# Reading an antibody interface with Rpo8, mutation by mutation

The target, DNA-directed RNA polymerase subunit Rpo8 from Caldisphaera: MINIEAEVKEIIQSKLQGAKIVNASNGNTQIYFDLVQDMIKISEKDKIQIVIDENKPENLDIYDFCGHGYLVKPEEESRITILSLWGIIFQFEPPLGLKENTKYYLCLRKI

The starting antibody Fv: VH: EVQLVESGGGLVQPGGSLRLSCAASGYTISDDAIHWVRQAPGKGLEWIGGIDPEFGYTIFSPKFKGRFTISADTSKNTAYLQMNSLRAEDTAVYYCAREGDYYGFDYWGQGTLVTVSS VL: DIQMTQSPSSLSASVGDRVTITCRASSSKGFSDFHWYQQKPGKAPKLLIYSDSKLESGVPSRFSGSRSGTDFTLTISSLQPEDFATYYCQQSDFLTPLFTFGQGTKVEIK

The two are predicted to dock like this:
């Protein structure tokens, strides 16, 4: 289980209207993720928690968003973690050490 | 032992609406996504969309977004396809399928026929 | 936006023949898995091969799949009477996302 707590640094409008990208960090990890409608209500300086695990979380009610998916590319090629949850992209730098061909659950909440 | 059973097909007029059901047994639908696929008579397979019943998220082929919606009732172990503004070209057998490993569709229902005709 | 083109559209073969069906994707971004399905008349499709080359449980070892770039091949090493069917490839695109079927290849008895 990977557990990351981070602060929202900025929310960037996409050139494709209606889409946003969240940039968050905690000094060790830089995080970018797609913000889709109704996914989570956040602003700059909010703190967030991201949990990533091969196993489905038992207490889903505490999270604002959960999904499942796969690495887009081997971390050795991209030099970052790129996880796609039915097309919702989460990026982590430096790489988290996730395995290819493995389904991961990712859950996100405001803390 | 996994089974998916579609129901709710039939004859409907153009412009009409119809709701199809996909009843699952032998597993819990909140564990795996459900997809809808159709096949017009003598034609190939066409993906419509899917739902993740645990998290409630849906995805759609751009062709069907807006006219069709997908929902699930985990207490009934059932997924649904709501079809609106039906046209003659929507005549097809409609299948539901379970999303397996690497997004392969590993279990399919027998299909239910929808005929759109005046 | 991704198109899947199967080749050939149909073929005739005899029991014992080696059969090869090719599926070509309109683009390759390395963000997809590919699957093969068998469908007999009046029946639902059946998963044969998933993730390019992995054999689904209960599927005979005479079926195999391979991938080279955007070209995907289903091979039946020695055709059996029960293998006369229509075969579909499918791409599962992780990014869009999109699940696209090829148009099908009908394998008929010669």
């Amino acid at each position: 289980m990977i557990n990351i707590e981070a602060e929202v640094k900025e929310i960037i409008q996409s050139k494709l209207q209606g889409a946003k990208i969240v940039n968050a960090s905690n000094g060790n990890t830089q995080i970018y993720f797609d913000l889709v409608q109704d996914m989570i209500k956040i602003s700059e300086k909010d703190k967030i928690q991201i949990v990533i695990d091969e196993n489905k979380p038992e207490n889903l009610d505490i999270y604002d968003f959960c999904g499942h998916g796969y690495l887009v590319k081997p971390e050795e090629e991209s030099r970052i973690t790129i996880l796609s949850l039915w097309g919702i992209i989460f990026q982590f730098e430096p790489p988290l050490g996730l395995k290819e061909n493995t389904k991961y659950y990712l859950c996100l909440r405001k803390i | 032992e996994v089974q998916l059973v579609e129901s709710g097909g039939g004859l409907v007029q153009p412009g009409g609406s119809l709701r199809l059901s996909c009843a699952a047994s032998g597993y819990t639908i909140s564990d795996d996504a459900i997809h809808w696929v159709r096949q017009a008579p003598g034609k190939g397979l066409e993906w419509i969309g899917g739902i993740d019943p645990e998290f409630g998220y849906t995805i759609f082929s751009p062709k069907f977004k807006g006219r069709f919606t997908i929902s699930a009732d985990t207490s009934k172990n059932t997924a649904y396809l709501q079809m609106n503004s039906l046209r003659a070209e929507d005549t097809a057998v409609y299948y539901c399928a379970r999303e397996g490993d690497y997004y392969g569709f590993d279990y399919w229902g027998q299909g239910t026929l929808v005929t759109v005709s005046s | 936006d991704i198109q899947m083109t199967q080749s050939p559209s149909s073929l005739s073969a005899s029991v014992g023949d080696r059969v090869t069906i090719t599926c070509r994707a309109s683009s390759s971004k390395g963000f997809s898995d590919f699957h093969w399905y068998q469908q007999k008349p009046g029946k639902a499709p059946k998963l044969l091969i998933y993730s390019d080359s992995k054999l689904e449980s209960g599927v005979p070892s005479r079926f195999s799949g391979s991938r080279s770039g955007t070209d995907f091949t289903l091979t039946i090493s020695s055709l059996q009477p029960e293998d006369f069917a229509t075969y579909y490839c499918q791409q599962s695109d992780f990014l869009t996302p999109l699940f696209t079927f090829g148009q099908g290849t009908k394998v008929e008895i010669k």

Residues are numbered sequentially along each chain, not by an antibody scheme. Every structure and effect described here was computed, not measured.

The site spanned an Rpo8 strand from Cys66 to Leu71 and its surroundings. Rpo8 Trp86, in a loop, lay against both antibody chains. Heavy-chain CDR-H1 reached Rpo8 Lys56, CDR-H2 covered Leu60 and Cys66, and CDR-H3 met Tyr70, while the light chain touched Val72, Lys73 and Ser84. Each variant was built on and compared with the reference, the best design so far, initially this Fv.

## Heavy-chain Tyr103Ser and light-chain Phe31Gln

When Tyr103Ser and Phe31Gln were put into the binder, predicted affinity fell. In CDR-H3, Tyr103 had packed against Rpo8 Tyr70 and Trp86, whereas serine made no lasting contact. In CDR-L1, glutamine kept the contact with Rpo8 Val72 but lost Lys73. Removing two aromatic rings probably left too little nonpolar surface in contact.

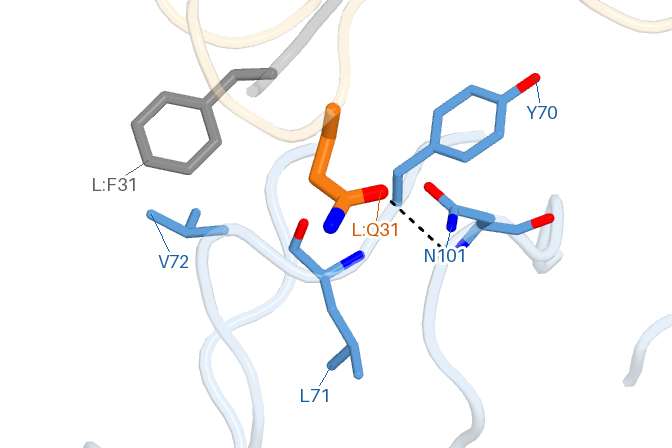
Light-chain Phe31Gln near Rpo8 Tyr70, Val72 and Asn101, with the old binder laid onto the new pose (old side chain gray, new orange, target residues blue). The close-ups each come from a single predicted structure, whose polar contacts are dashed; the discussion ignores those that don't recur across predictions.

## Heavy-chain Ile59Trp and light-chain Pro97Leu

Following Ile59Trp and Pro97Leu, the modelled complex showed impaired binding. Both positions, in CDR-H2 and CDR-L3, still touched Rpo8 Trp86, and leucine also reached Gly87. However, heavy-chain Ala33 and Glu99 stopped packing on Trp86, suggesting that the added bulk displaced their contacts.

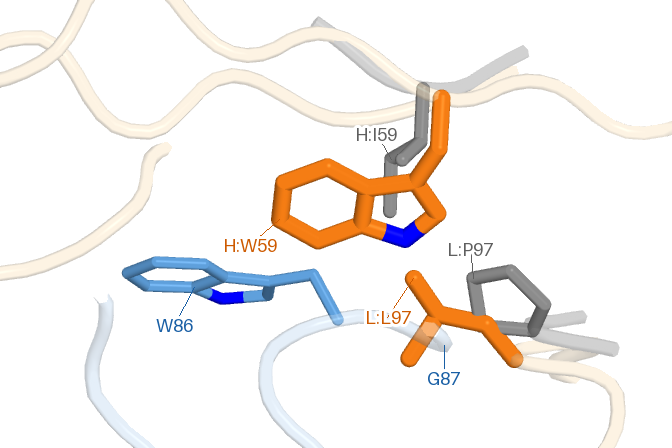
Heavy-chain Ile59Trp and light-chain Pro97Leu beside Rpo8 Trp86 and Gly87.

## Heavy-chain Gly50Thr and Phe55Tyr

Binding-wise, the Gly50Thr/Phe55Tyr variant was predicted to be severely impaired. In CDR-H2, Gly50 had grazed Rpo8 Trp86, and Phe55 had nestled against Leu60, Cys66, Gly67 and Tyr105. The variant could not be placed reliably, so crowding by either the threonine or the new hydroxyl remained conjecture.

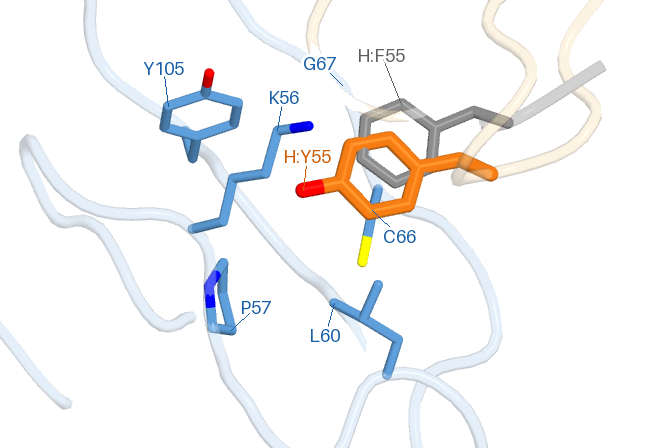
Heavy-chain Phe55Tyr with Rpo8 Leu60, Cys66, Gly67 and Tyr105.

## Heavy-chain Ile51Leu and Glu99Val

The Ile51Leu/Glu99Val variant was expected to bind far more weakly than the reference. Ile51 had only skimmed Rpo8 Trp86, but Glu99 in CDR-H3 had both packed against it and hydrogen-bonded to it. Valine's side chain cannot accept that bond, a plausible cost, although no dependable pose emerged to check.

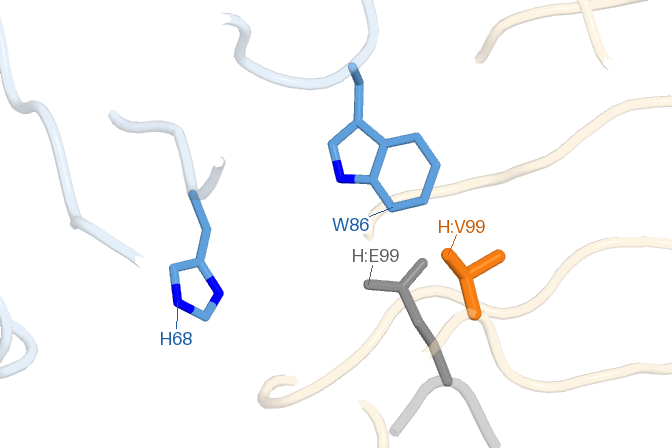
Heavy-chain Glu99Val with Rpo8 His68 and Trp86.

## Heavy-chain Asp52Asn and light-chain Phe94Tyr

With Asp52Asn and Phe94Tyr in the binder, predicted affinity held about steady. Position 52 in CDR-H2 loosened its contact with Rpo8 Trp86. In CDR-L3, Tyr94 kept the backbone hydrogen bond to Rpo8 Ser84, lost the one to Gly87 and gained packing on Tyr70. These changes may have cancelled out.

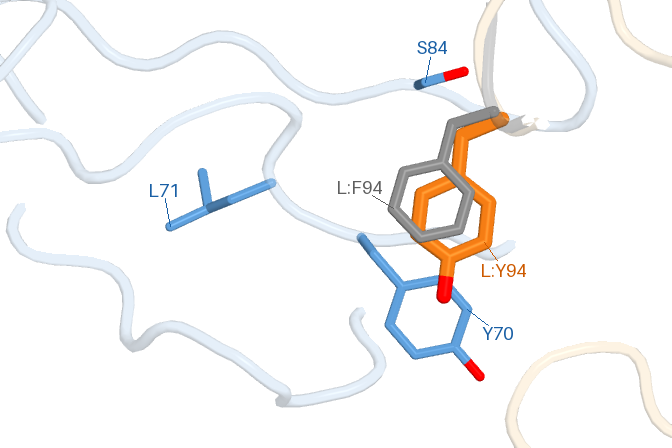
Light-chain Phe94Tyr with Rpo8 Tyr70, Leu71 and Ser84.

## Heavy-chain Gly50Lys and Tyr102Asp

After Gly50Lys and Tyr102Asp, computed binding was greatly impaired. In CDR-H3, Tyr102 had packed against and hydrogen-bonded to Rpo8 Tyr70 and Asn101. A short, charged aspartate would replace that packing poorly, and lysine might not fit beside Rpo8 Trp86. With the pose uncertain, neither explanation could be confirmed.

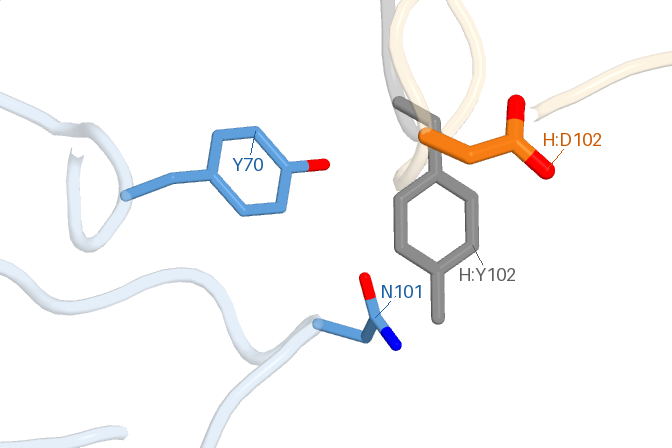
Heavy-chain Tyr102Asp with Rpo8 Tyr70 and Asn101.

## Heavy-chain Ser30Asp and light-chain Phe94Tyr

In predicted binding, the Ser30Asp/Phe94Tyr variant was essentially unchanged. Like serine, aspartate in CDR-H1 only brushed Rpo8 Lys56, so a nearby opposite charge did not guarantee a salt bridge. Tyr94 again kept the bond to Rpo8 Ser84 but not Gly87. A bond made through the backbone can survive a change of side chain.

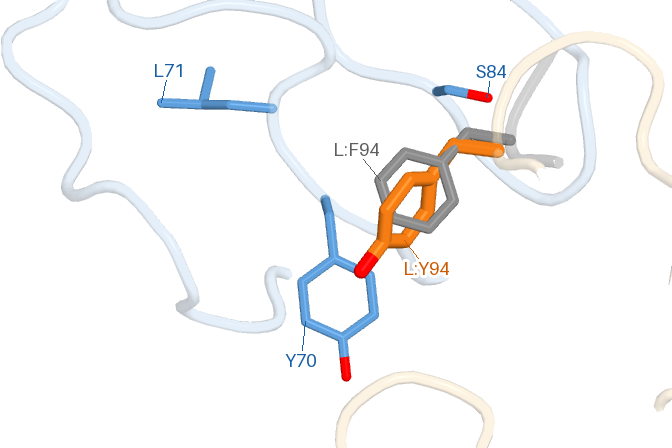
Light-chain Phe94Tyr beside Rpo8 Tyr70, Leu71 and Ser84.

## Heavy-chain Glu54Arg and Phe55Leu

One would have expected the Glu54Arg/Phe55Leu variant to bind more weakly than the reference. Arginine kept the contact with Rpo8 Leu60, adding a hydrogen bond to its backbone and a salt bridge to Asp61. But the pose shifted, and leucine met Rpo8 Phe65 instead of the patch Phe55 had covered. The new polar contacts apparently did not compensate.

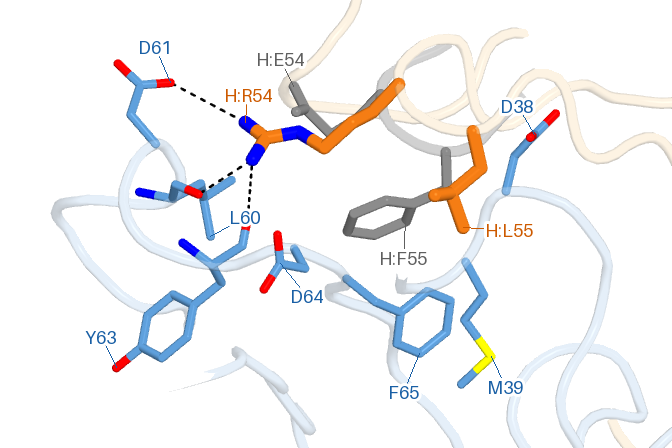
Heavy-chain Glu54Arg and Phe55Leu near Rpo8 Leu60, Asp61 and Phe65, with the old binder laid onto the new pose.

## Heavy-chain Asp52Tyr and Ile59Val

Introducing Asp52Tyr and Ile59Val lowered predicted affinity. Both original residues had rested against Rpo8 Trp86. Enlarging one and trimming the other might have spoiled that fit, but the pose was too uncertain to tell.

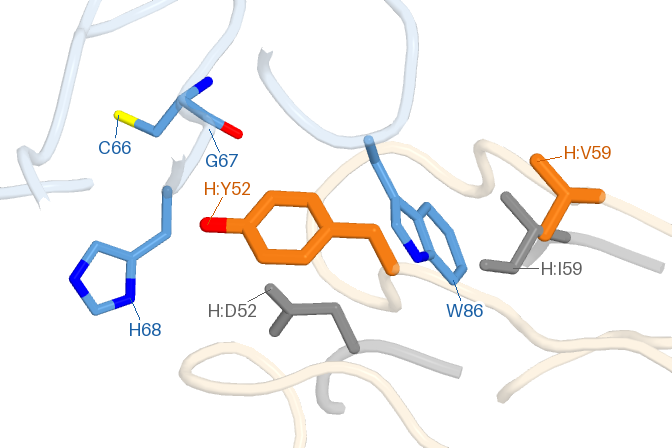
Heavy-chain Asp52Tyr and Ile59Val with Rpo8 Cys66, His68 and Trp86.

## Heavy-chain Tyr103Phe and light-chain Phe94Pro

Following Tyr103Phe and Phe94Pro, modelled binding was impaired. Phenylalanine preserved the ring that had met Rpo8 Tyr70 and Trp86, dropping only the hydroxyl. Proline restricts the backbone and lacks an amide hydrogen, so it could have disrupted the bonds from position 94 to Rpo8 Ser84 and Gly87. No trustworthy pose was available to test this.

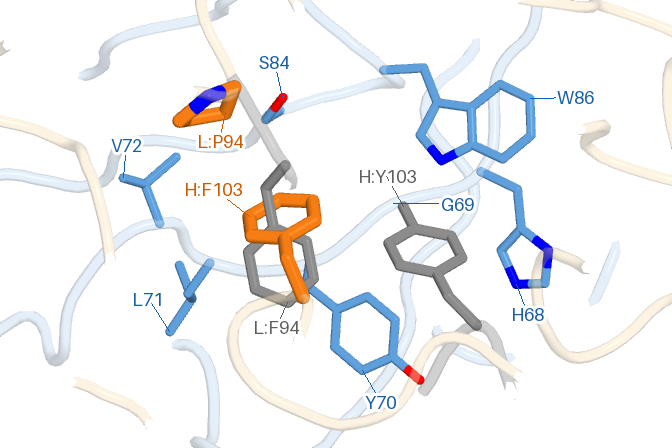
Heavy-chain Tyr103Phe and light-chain Phe94Pro with Rpo8 Tyr70, Ser84 and Trp86.

## Heavy-chain Asp101Ile and Tyr102Met

As for binding, the Asp101Ile/Tyr102Met variant was predicted to be greatly improved, and it became the reference. Isoleucine, like aspartate, touched the target only lightly. Methionine lost tyrosine's hydrogen bond to the Rpo8 Asn101 backbone, but kept the packing on Tyr70 and Asn101 and the backbone bond to Tyr70.

The new contacts lay elsewhere: heavy-chain Asp52 packed against and hydrogen-bonded to Rpo8 His68, and the heavy-chain Asp31 backbone bonded to Rpo8 Tyr105. Shedding a charge and adopting a flexible nonpolar side chain may have let the heavy chain seat better, though neither mutation was tested alone.

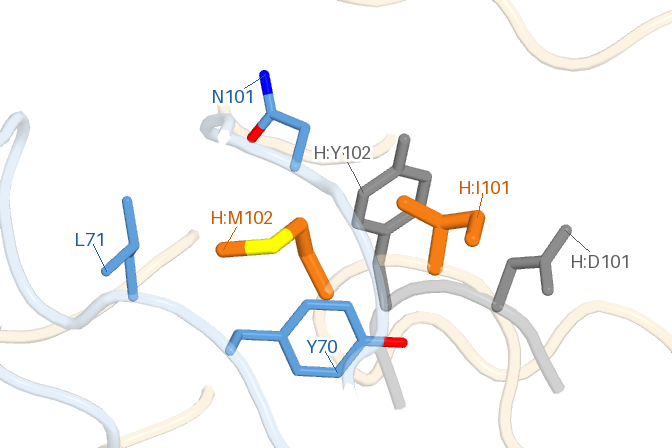
Heavy-chain Asp101Ile and Tyr102Met with Rpo8 Tyr70, Leu71 and Asn101.

## Heavy-chain Tyr57Ser and light-chain Pro97Phe

The Tyr57Ser/Pro97Phe variant was expected to bind less tightly than the new reference. In CDR-H2, Tyr57 had made only glancing contacts, and serine settled against Rpo8 Trp86. Phe97 kept the Trp86 contact and added Gly87. Meanwhile, CDR-H1 lost backbone bonds to Rpo8 Lys56 and Tyr105, suggesting that local gains had disturbed the wider fit.

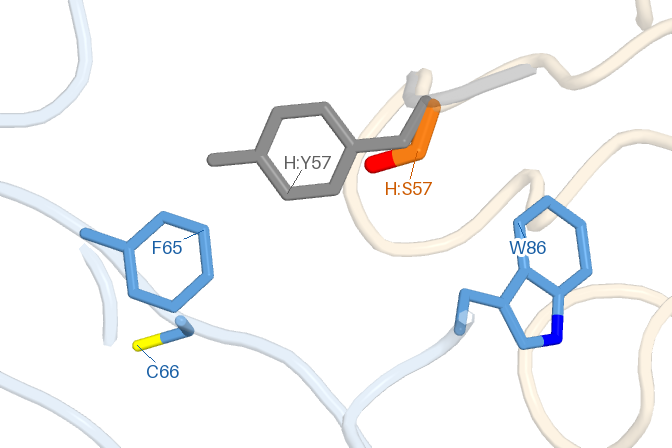
Heavy-chain Tyr57Ser with Rpo8 Phe65, Cys66 and Trp86.

## Heavy-chain Glu54Gln and Glu99Leu

When Glu54Gln and Glu99Leu were introduced, predicted affinity fell sharply. In this reference, Glu54 had formed a salt bridge with Rpo8 Lys56, and Glu99 had hydrogen-bonded to His68 and Trp86. The variant adopted a different pose, with glutamine scarcely engaged and leucine merely packing on Trp86. The two carboxylates had probably helped orient the antibody.

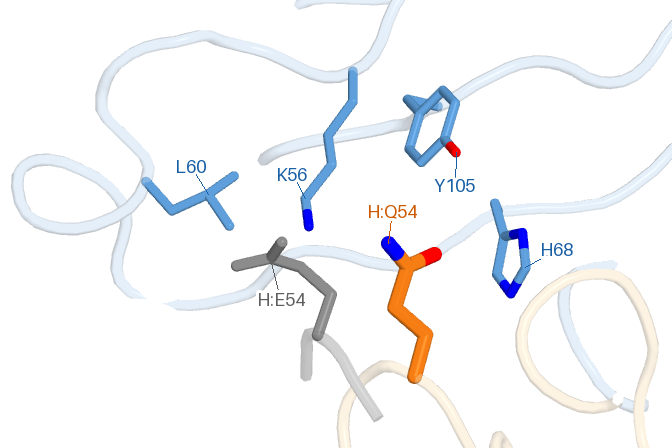
Heavy-chain Glu54Gln with Rpo8 Lys56, Leu60, His68 and Tyr105.

## Heavy-chain Asp52Asn and light-chain Pro97Phe

After Asp52Asn and Pro97Phe, the complex showed much poorer predicted binding. Both positions still touched Rpo8 Trp86, but asparagine lost His68, and CDR-H1 again lost backbone bonds. Asp52Asn had appeared in a neutral pair before the His68 bond existed, so its cost may have depended on that background, although Pro97Phe could also have contributed.

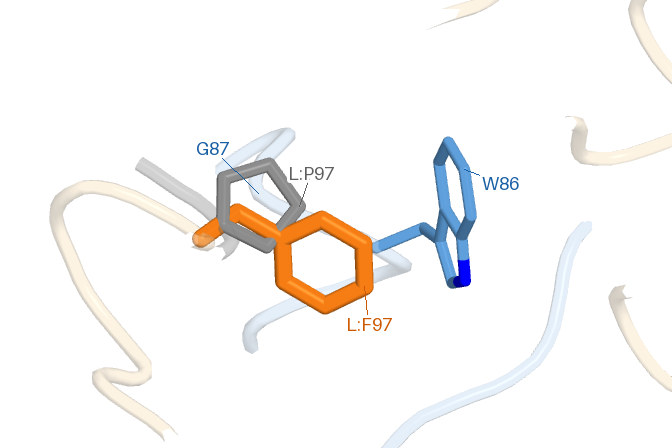
Light-chain Pro97Phe with Rpo8 Trp86 and Gly87.

## Heavy-chain Asp32Asn and Glu54Arg

Binding-wise, the Asp32Asn/Glu54Arg variant was computed to be badly impaired. Asp32 in CDR-H1 had formed a salt bridge with Rpo8 Lys103, and Glu54 another with Lys56. Neutralizing one acid and reversing the other's charge would remove both, a likely explanation, though the variant had no reliable pose.

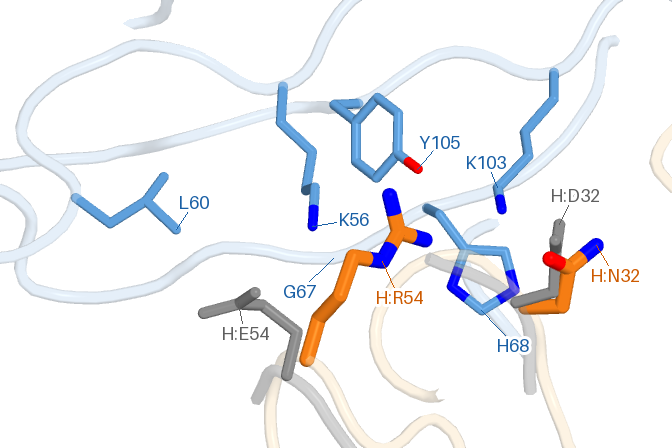
Heavy-chain Asp32Asn and Glu54Arg near Rpo8 Lys56, Leu60 and Lys103, with the variant laid onto the earlier design's pose.

## Heavy-chain Tyr57Ser and light-chain Phe94Leu

One would have expected the Tyr57Ser/Phe94Leu variant to bind more tightly, and it became the reference. Serine only grazed Rpo8 Trp86. Leu94 kept the backbone bond to Rpo8 Ser84 and gave up Val72, which light-chain Leu95 took over, while heavy-chain Ile101 now packed against Rpo8 Asn101. Smaller side chains may have let their neighbors settle. Tyr57Ser had fared worse on the same background with Pro97Phe, so its partner mutation mattered.

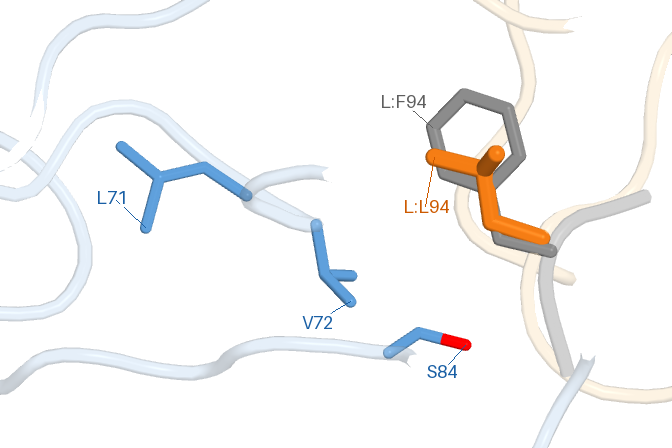
Light-chain Phe94Leu with Rpo8 Leu71, Val72 and Ser84.

## Light-chain Gly30Glu and Pro97Phe

With Gly30Glu and Pro97Phe in the binder, predicted affinity dropped. Glutamate gave a previously unengaged CDR-L1 position a salt bridge to Rpo8 Lys73, and Phe97 added Gly87 to its Trp86 contact. Yet heavy-chain Ser30 lost its bond to Rpo8 Lys56, and CDR-H2 lost some packing. As before, bulk at position 97 may have unsettled the heavy chain.

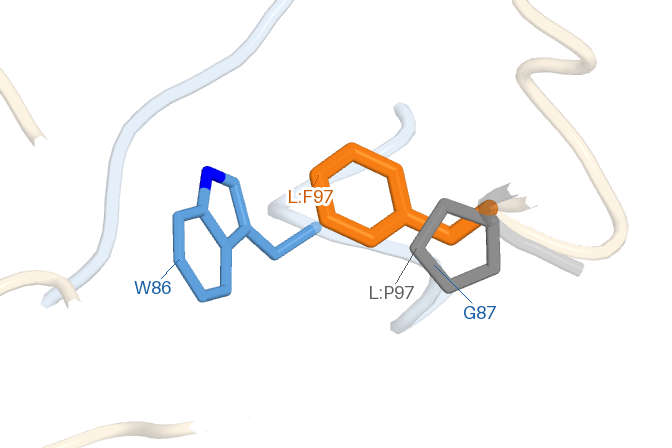
Light-chain Pro97Phe beside Rpo8 Trp86 and Gly87.

## The final design

The best design carried heavy-chain Tyr57Ser, Asp101Ile and Tyr102Met with light-chain Phe94Leu. It had a confidently modelled interface and was predicted to bind far better than the starting Fv.

Its sequence: VH: EVQLVESGGGLVQPGGSLRLSCAASGYTISDDAIHWVRQAPGKGLEWIGGIDPEFGSTIFSPKFKGRFTISADTSKNTAYLQMNSLRAEDTAVYYCAREGIMYGFDYWGQGTLVTVSS VL: DIQMTQSPSSLSASVGDRVTITCRASSSKGFSDFHWYQQKPGKAPKLLIYSDSKLESGVPSRFSGSRSGTDFTLTISSLQPEDFATYYCQQSDLLTPLFTFGQGTKVEIK

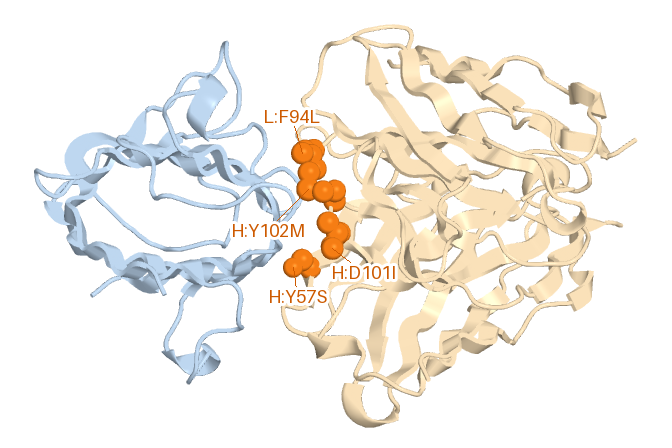
The final complex, with Rpo8 pale blue, the binder pale orange and side chains that differ from the start as orange spheres.

## What Rpo8 wants from a binder

Because mutations came in pairs, preferences at single positions were inferences. The predictions favored a snug surround for Rpo8 Trp86, built from heavy-chain Ala33, Ile59 and Tyr103 and light-chain Pro97. They also favored heavy-chain acids: Asp31 and Glu54 facing Rpo8 Lys56, Asp32 facing Lys103, Asp52 bonding to His68, and Glu99 bonding to His68 and Trp86.

Elsewhere, the favored chemistry was mostly nonpolar, with heavy-chain Phe55 on the Rpo8 Leu60 patch, heavy-chain Ile101 and Met102 near Rpo8 Tyr70 and Asn101, and light-chain Phe31 and Leu95 around Rpo8 Val72. Light-chain position 94 bonded through its backbone and accepted leucine or an aromatic ring, while heavy-chain position 57 could be small.

The predictions argued against enlarging heavy-chain Gly50 or light-chain Pro97, placing proline at light-chain 94, or removing the paired acids. A new salt bridge did not pay off when the existing fit was disturbed.